# Nanobody variants against the synaptotagmin-16 C2 domain

The target is the C2 domain of human synaptotagmin-16.

Target sequence: KCGDLDVIFEYRAASQKLTVTIVRAQGLPDKDRSGVNSWQVHVVLLPGKKHRGRTNIQRGPNPVFREKVTFAKLEPRDVAACAVRFRLYAARKMTRERMMGEKLFYLSHLHPEGEMKVTL

Starting nanobody, numbered sequentially along the chain: EVQLVESGGGLVQPGGSLTLSCAASRFRIRIFNMAWYRQAPGKKRELVAGINDEGHTKYMDSVKGRFTISRDNAKNSVYLQMNSLRAEDTAVYYCATLISPDGSLDYSGEYVSLWGQGTLVTVSS

Backbone model:
């Protein structure tokens, strides 16, 4: 495990939109041990590959993103059994980004209130 | 809550036929890959047949030519037609939805997002 993401899910049936807020990451590898201190989160709604987004790059051992990724045209019955895939990437100046962790979160398990923790 | 409910299991003689049904509740199956698995006593759960959202099918070798998987998105159901049944087909049969992170037709059990409760098929004289 490489850390935790604090996220907020919000589905609005009237507008058929799912919004995933990426609040922050915590417990990421120390810069001295990992060689990296810059992070980006990629978010994909599955199944399919058309609904995707990513955060800006943020620095630190506990980066704060506070970014929203919104997926549109999602009927309630189509989305209820879907999953959101989170991937945490380490950004590198001289090389390609490196995936550090991944988690599938099944929307059937969605708690309707508050921030949720997704362990990578 | 979302769920899958299997029906149609029972006792059947060798050489006989049986149709299993799997109905999805509170979600629509049309965008998911779907599969049937089975588990005989003392054995690991194994893939029997899969069908993707476009209708392409895959079968384990031992059932190919005898079993047919199909889906009816309008009825929100998946079916397994089982012909020429053998004693070795005795098992609890499970319906499943799958979500592969890369969209592949990988029907390994690790990508199952939802399992049904199972229906028992017994093939015996």
């Amino acid at each position: 495990k490489c850390g935790d993401l604090d996220v907020i899910f919000e589905y609005r049936a009237a507008s058929q939109k799912l919004t995933v807020t990426i609040v922050r990451a915590q417990g990421l590898p120390d810069k001295d041990r990992s060689g990296v201190n810059s992070w980006q989160v990629h978010v994909v709604l599955l199944p399919g590959k058309k609904h995707r987004g990513r955060t800006n790059i943020q620095r630190g051992p506990n980066p704060v993103f506070r970014e929203k990724v919104t997926f549109a045209k999602l009927e309630p019955r189509d989305v209820a059994a879907c999953a959101v895939r989170f991937r945490l990437y380490a950004a590198r100046k001289m090389t390609r980004e490196r995936m550090m962790g991944e988690k599938l979160f099944y929307l059937s398990h969605l708690h309707p209130e508050g921030e949720m923790k997704v362990t990578l | 809550e979302v769920q899958l409910v299997e029906s149609g299991g029972g006792l059947v003689q060798p050489g006989g036929s049986l149709t299993l049904s799997c109905a999805a509740s509170r979600f629509r199956i049309r965008i998911f890959n779907m599969a049937w698995y089975r588990q005989a006593p003392g054995k690991k759960r194994e893939l029997v047949a899969g069908i993707n959202d476009e209708g392409h099918t895959k079968y384990m070798d031992s059932v190919k030519g005898r079993f047919t998987i199909s889906r009816d998105n309008a009825k929100n159901s998946v079916y397994l037609q089982m012909n020429s049944l053998r004693a070795e087909d005795t098992a609890v049969y499970y319906c499943a939805t799958l979500i592969s992170p890369d969209g592949s037709l990988d029907y390994s059990g690790e990508y199952v997002s939802l399992w049904g409760q199972g229906t028992l098929v017994t093939v015996s004289s």

All structures and effects of sequence changes described here are computed predictions, not measurements.

## R28→N and D102→Q

How does pairing R28→N in the nanobody's CDR1 with D102→Q in CDR3 affect affinity for the target?

Prediction: Probably lowers it. In the parent sequence, meaning the best design so far, R28 forms salt bridges with target E75 and D78, and D102's backbone hydrogen-bonds to target K49. The mutant has no reliable modelled pose, and neither change can be blamed alone.

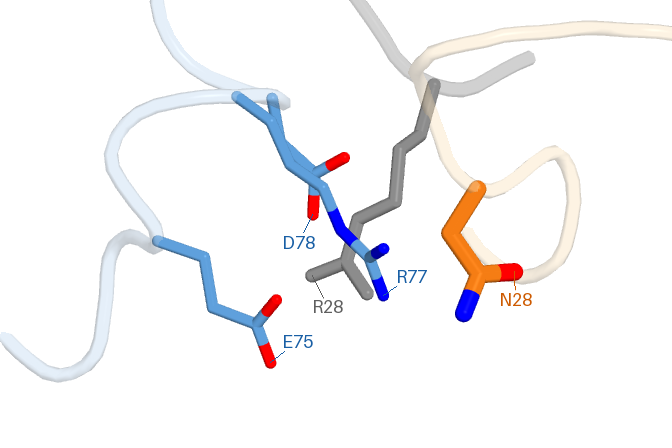
R28→N near target E75, R77 and D78, with the old side chain gray, the new one orange and target residues blue. These views use one predicted model apiece and draw its polar contacts as dashes; some don't hold up in repeat predictions, and the text doesn't count them.

## I99→Y

Is the I99→Y mutant likely to gain or lose affinity?

Prediction: Likely to lose affinity. I99 in CDR3 rests against a largely nonpolar patch formed by target L46, P47, C82, A83 and Y106. Tyrosine yields no convincing complex, perhaps because its ring fits poorly there.

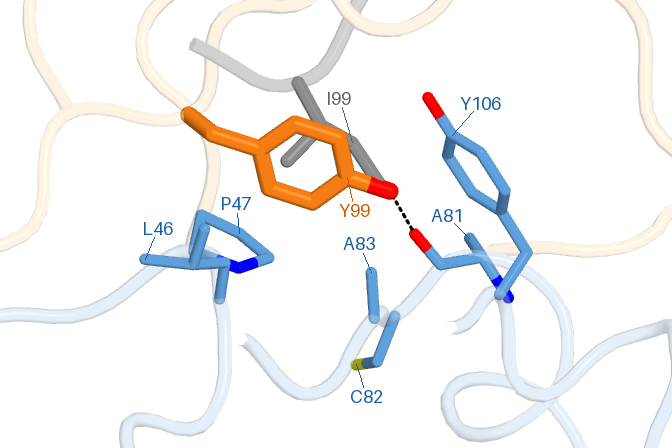
I99→Y among target L46, P47, A81, C82, A83 and Y106.

## D102→P

Relative to the parent sequence, is D102→P a tighter or a looser binder?

Prediction: Looser. D102 meets target K49 through its backbone, and with proline the binding mode becomes uncertain. Proline restricts backbone geometry and lacks an amide hydrogen, either of which could disturb that contact.

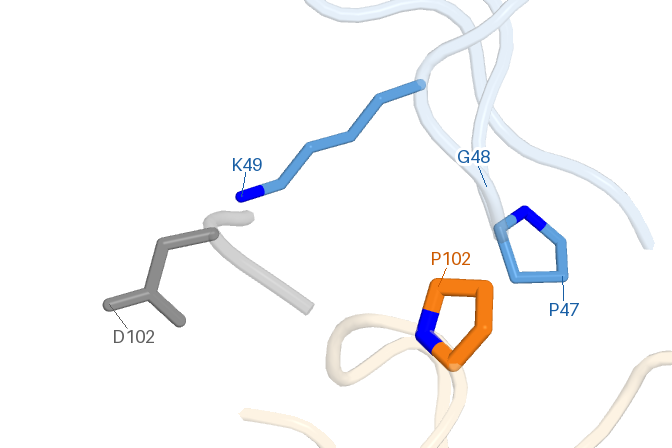
D102→P, overlaid on the parent's pose, near target P47, G48 and K49.

## R28→P

What does R28→P do to affinity?

Prediction: Probably lowers it. Besides its salt bridges, R28 lies against target R77, and their backbones share a hydrogen bond. Proline may distort this stretch of CDR1, though the mutant cannot be placed well enough to tell.

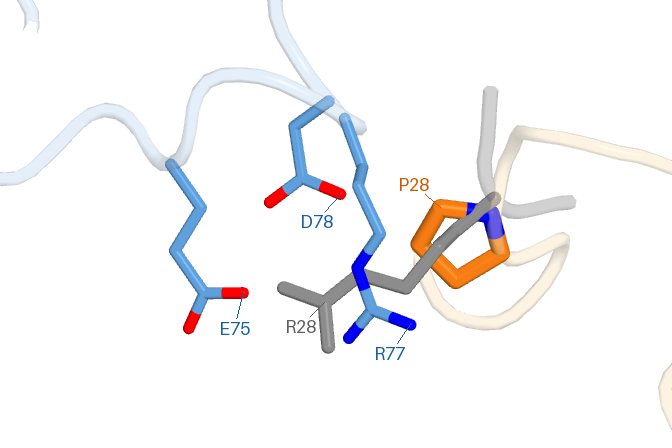
R28→P beside target E75, R77 and D78.

## S113→D

Would you expect S113→D to gain or lose affinity?

Prediction: Likely to lose affinity. S113 in CDR3 sits against target Y106, whereas the mutant finds no dependable pose. Partly burying a negative charge beside that aromatic ring may be costly.

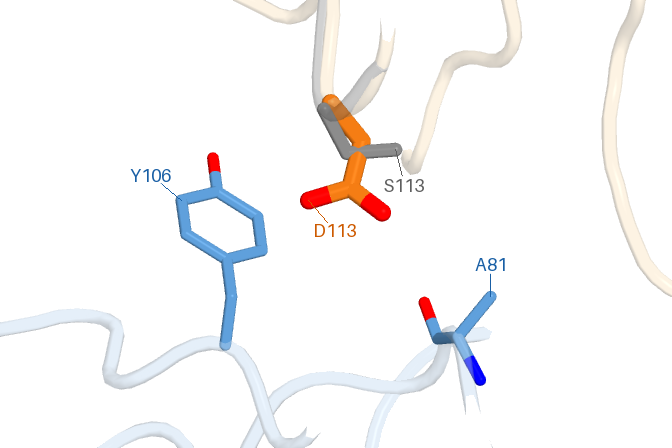
S113→D, overlaid on the parent's pose, near target A81 and Y106.

## R28→G

Does R28→G make a tighter or a looser binder than the parent sequence?

Prediction: Neither; affinity is about the same. Glycine gives up the salt bridges and only grazes target R77 and D78. This suggests that the arginine side chain is dispensable and that proline's problem lies in the backbone. The parent sequence keeps R28.

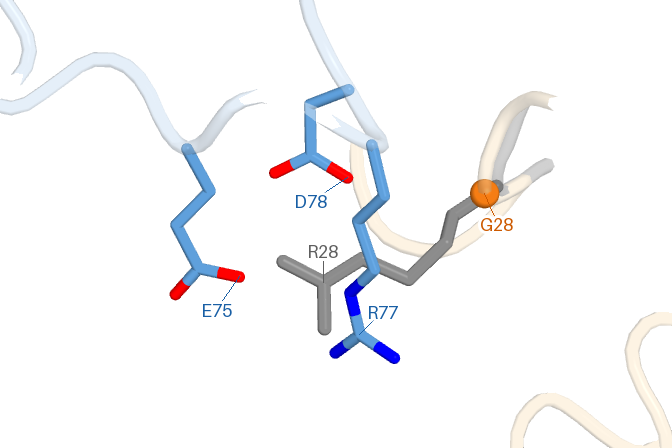
R28→G beside target E75, R77 and D78.

## F32→H and G103→D

How do F32→H and G103→D together affect affinity?

Prediction: They probably leave it unchanged. In CDR1, histidine keeps phenylalanine's packing against target P47 and A81 but loses C82. Position 103 in CDR3 makes no lasting contact either way.

The pose shifts: binder R30 gains a salt bridge with target E75, I31 meets target D78, and I99 trades target C82 and A83 for L104. Binder P101 loses its backbone hydrogen bond to target R85. These gains and losses may cancel, and neither change is kept.

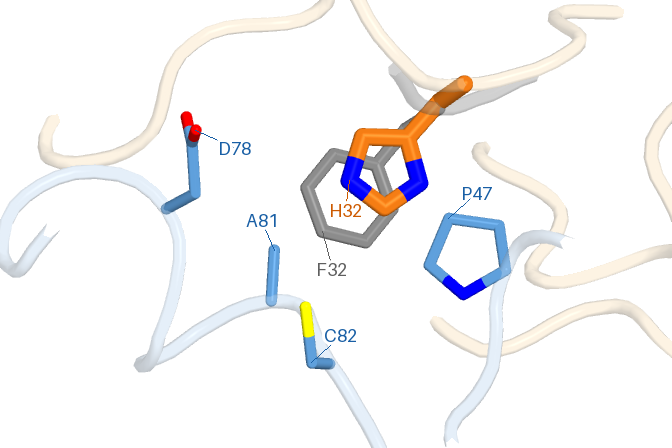
F32→H near target P47, D78, A81 and C82.

## D102→Y

Is D102→Y likely to gain or lose affinity?

Prediction: Likely to lose affinity. Tyrosine could in principle keep the backbone hydrogen bond to target K49, yet no clear pose emerges. That contact alone does not explain the result; aspartate may support the loop's shape or suit the nearby positive charge.

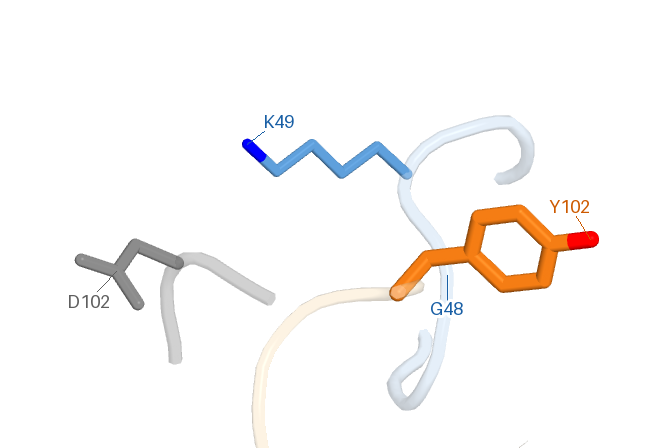
D102→Y, overlaid on the parent's pose, near target G48 and K49.

## I99→W

Compared with the parent sequence, is I99→W tighter or looser?

Prediction: Looser. Isoleucine's packing from target L46 across to Y106 gives way to an uncertain complex. As with tyrosine, a large ring may be more than this patch can accommodate.

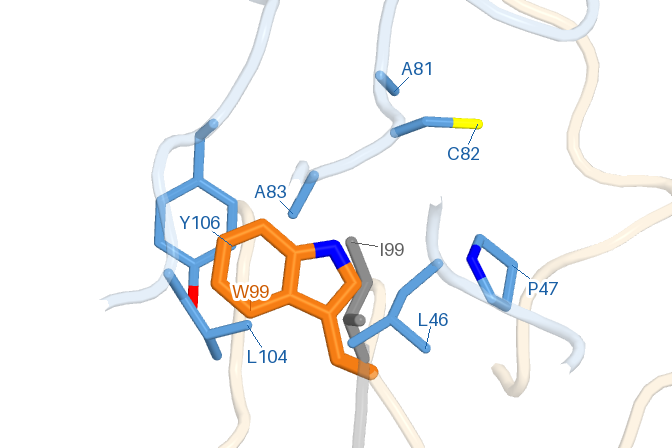
I99→W, overlaid on the parent's pose, among target L46, P47, A81, C82, A83, L104 and Y106.

## I99→M and S113→V

What happens to affinity when I99→M is combined with S113→V?

Prediction: It probably falls. Both original residues touch target Y106, and their nonpolar replacements give no trustworthy pose. Methionine lacks isoleucine's branched shape and valine lacks serine's hydroxyl, so either or both could be responsible.

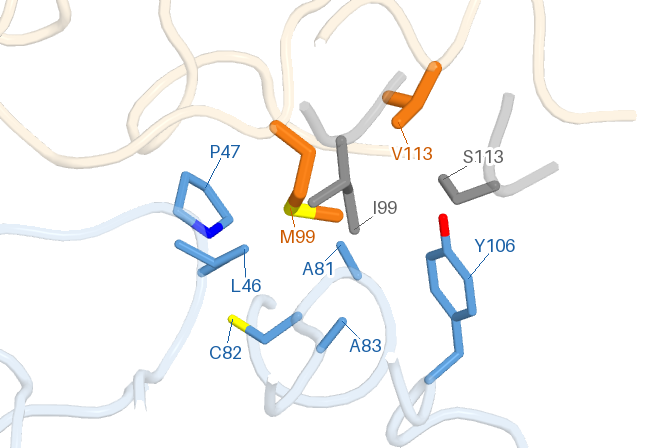
I99→M and S113→V with target L46, P47, A81, C82, A83 and Y106.

## I31→L

Should the I31→L mutant gain or lose affinity?

Prediction: Likely to lose affinity. I31 in CDR1 leans on target P47. Leucine merely moves a side-chain branch, yet the nanobody's placement becomes doubtful. The contacts offer no clear explanation.

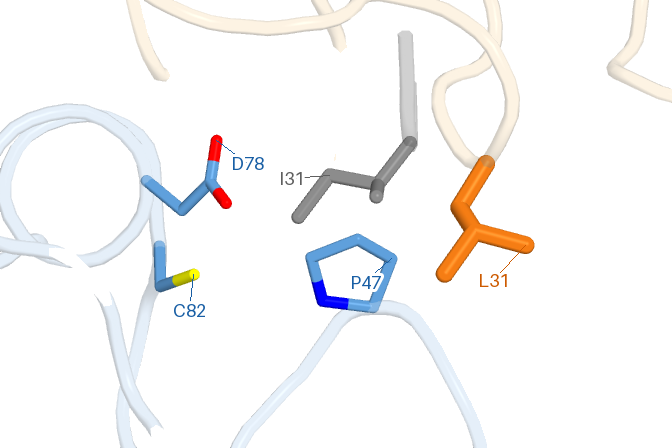
I31→L near target P47, D78 and C82.

## I99→E

Is I99→E a tighter or a looser binder than the parent sequence?

Prediction: Looser. Glutamate would bring a charge to where isoleucine contacts target L46, C82 and A83. The mutant has no well-defined pose, plausibly because this patch offers little to replace the water around a carboxylate.

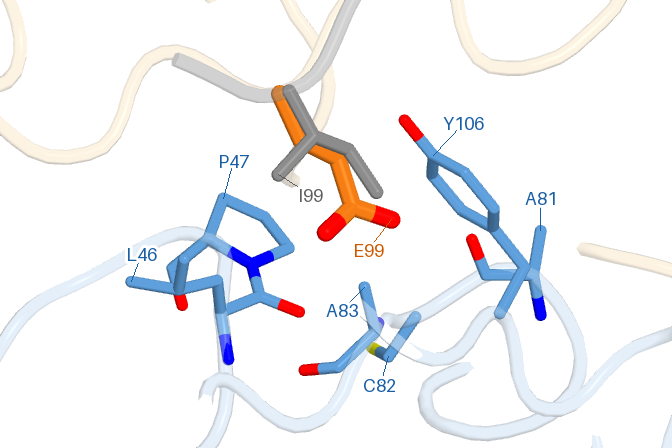
I99→E, overlaid on the parent's pose, among target L46, P47, A81, C82, A83 and Y106.

## I31→E and G103→E

How does combining I31→E with G103→E alter affinity?

Prediction: Probably lowers it. In the parent sequence, I31 touches target P47 and G103 has no steady partner; the mutant cannot be reliably placed. Repulsion between E31 and target D78 is conceivable, but the effects of the two changes cannot be separated.

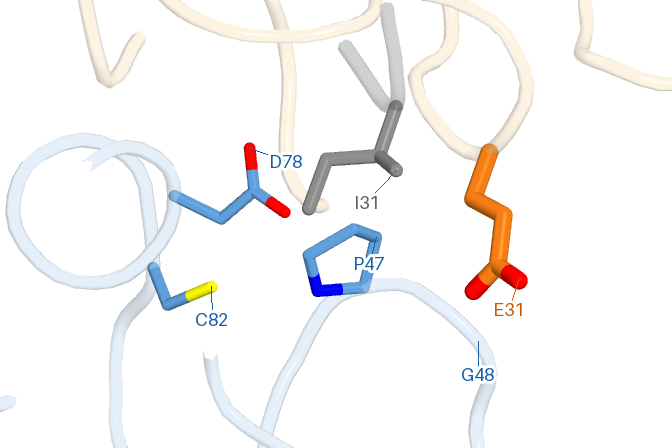
I31→E near target P47, G48, D78 and C82.

## S113→N

Is the S113→N mutant likely to gain or lose affinity?

Prediction: Likely to gain affinity, by a large margin. Asparagine stays against target Y106 while adding hydrogen bonds to target S108 and the backbone of target A81. Its own backbone bonds to target H109, and binder P101 now touches target E102.

Asparagine is about the size of aspartate, but its amide is neutral and can donate hydrogen bonds, which may explain their opposite outcomes. This mutant becomes the parent sequence.

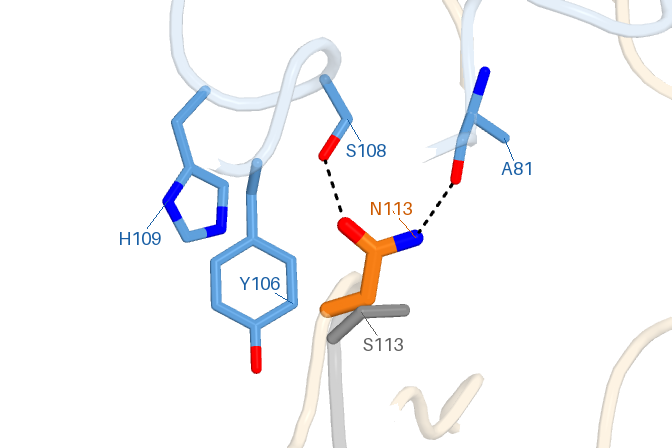
S113→N with target A81, Y106, S108 and H109.

## F32→V

Relative to the parent sequence carrying N113, is F32→V tighter or looser?

Prediction: Tighter. Phenylalanine here touches target P47 and A81, while valine keeps only A81. Elsewhere in CDR1, F27 gains packing against target A80, R28 a backbone hydrogen bond with target R77, and R30 a salt bridge with target D78. N113 loses its bond to target A81.

The smaller side chain may let CDR1 settle against the helix carrying target R77 and D78. V32 is carried forward.

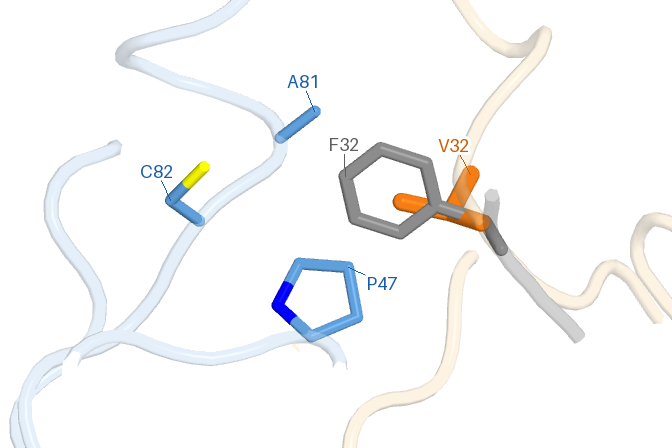
F32→V near target P47, A81 and C82.

## I31→R and L105→D

How does adding I31→R and L105→D affect affinity?

Prediction: Probably raises it. I31 in this parent sequence touches target P47, D78 and A81. Arginine keeps only the P47 packing but adds a hydrogen bond to that residue's backbone, a role suited to its long stem and polar tip. Position 105 in CDR3 has no steady target contact before or after, and binder P101 loses touch with target E102.

The new bond may help, as may replacing a possibly exposed leucine, but neither change is tested alone. Both are kept.

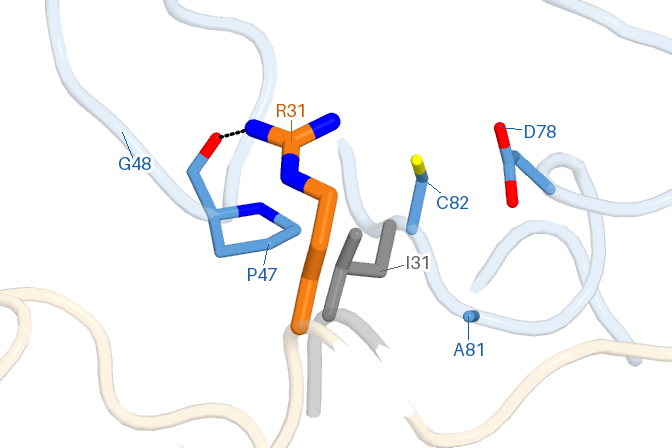
I31→R near target P47, G48, D78, A81 and C82.

## What this target wants from a binder

The best design overall carries I31→R, F32→V, L105→D and S113→N, and is predicted to bind far better than the starting nanobody.

Final sequence: EVQLVESGGGLVQPGGSLTLSCAASRFRIRRVNMAWYRQAPGKKRELVAGINDEGHTKYMDSVKGRFTISRDNAKNSVYLQMNSLRAEDTAVYYCATLISPDGSDDYSGEYVNLWGQGTLVTVSS

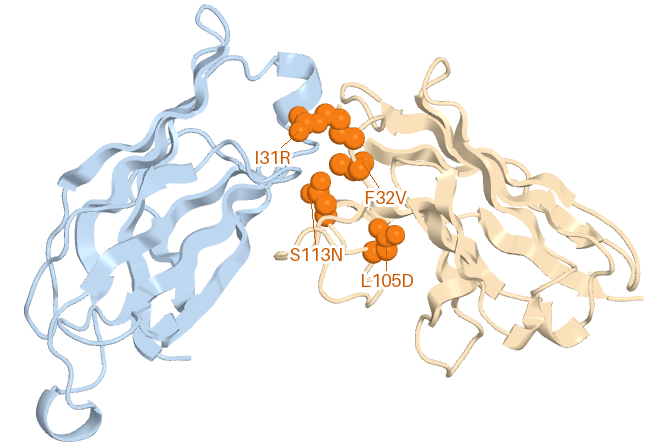
The final complex, with the target pale blue, the binder pale orange and side chains that differ from the start as orange spheres.

In CDR3, the predictions favor a compact, branched isoleucine at 99 against target L46, C82, A83 and Y106. At 113 they favor a neutral amide, which gives the largest predicted gain; in the final complex it rests on target Y106 and hydrogen-bonds to target S108 and the A80 backbone. They also favor keeping aspartate at 102. Backbone hydrogen bonds link binder P101, D102 and Y111 to target R85, K49 and Y106, respectively.

In CDR1, the predictions favor a small nonpolar valine at 32 against target A81, and arginine at 31 against target P47, at least alongside binder D105. R28 and R30 pair with the target's acidic residues, though position 28 also tolerates glycine.

The predictions disfavor aromatic or acidic residues at 99, aspartate at 113, leucine at 31, proline at 28, and proline or tyrosine at 102.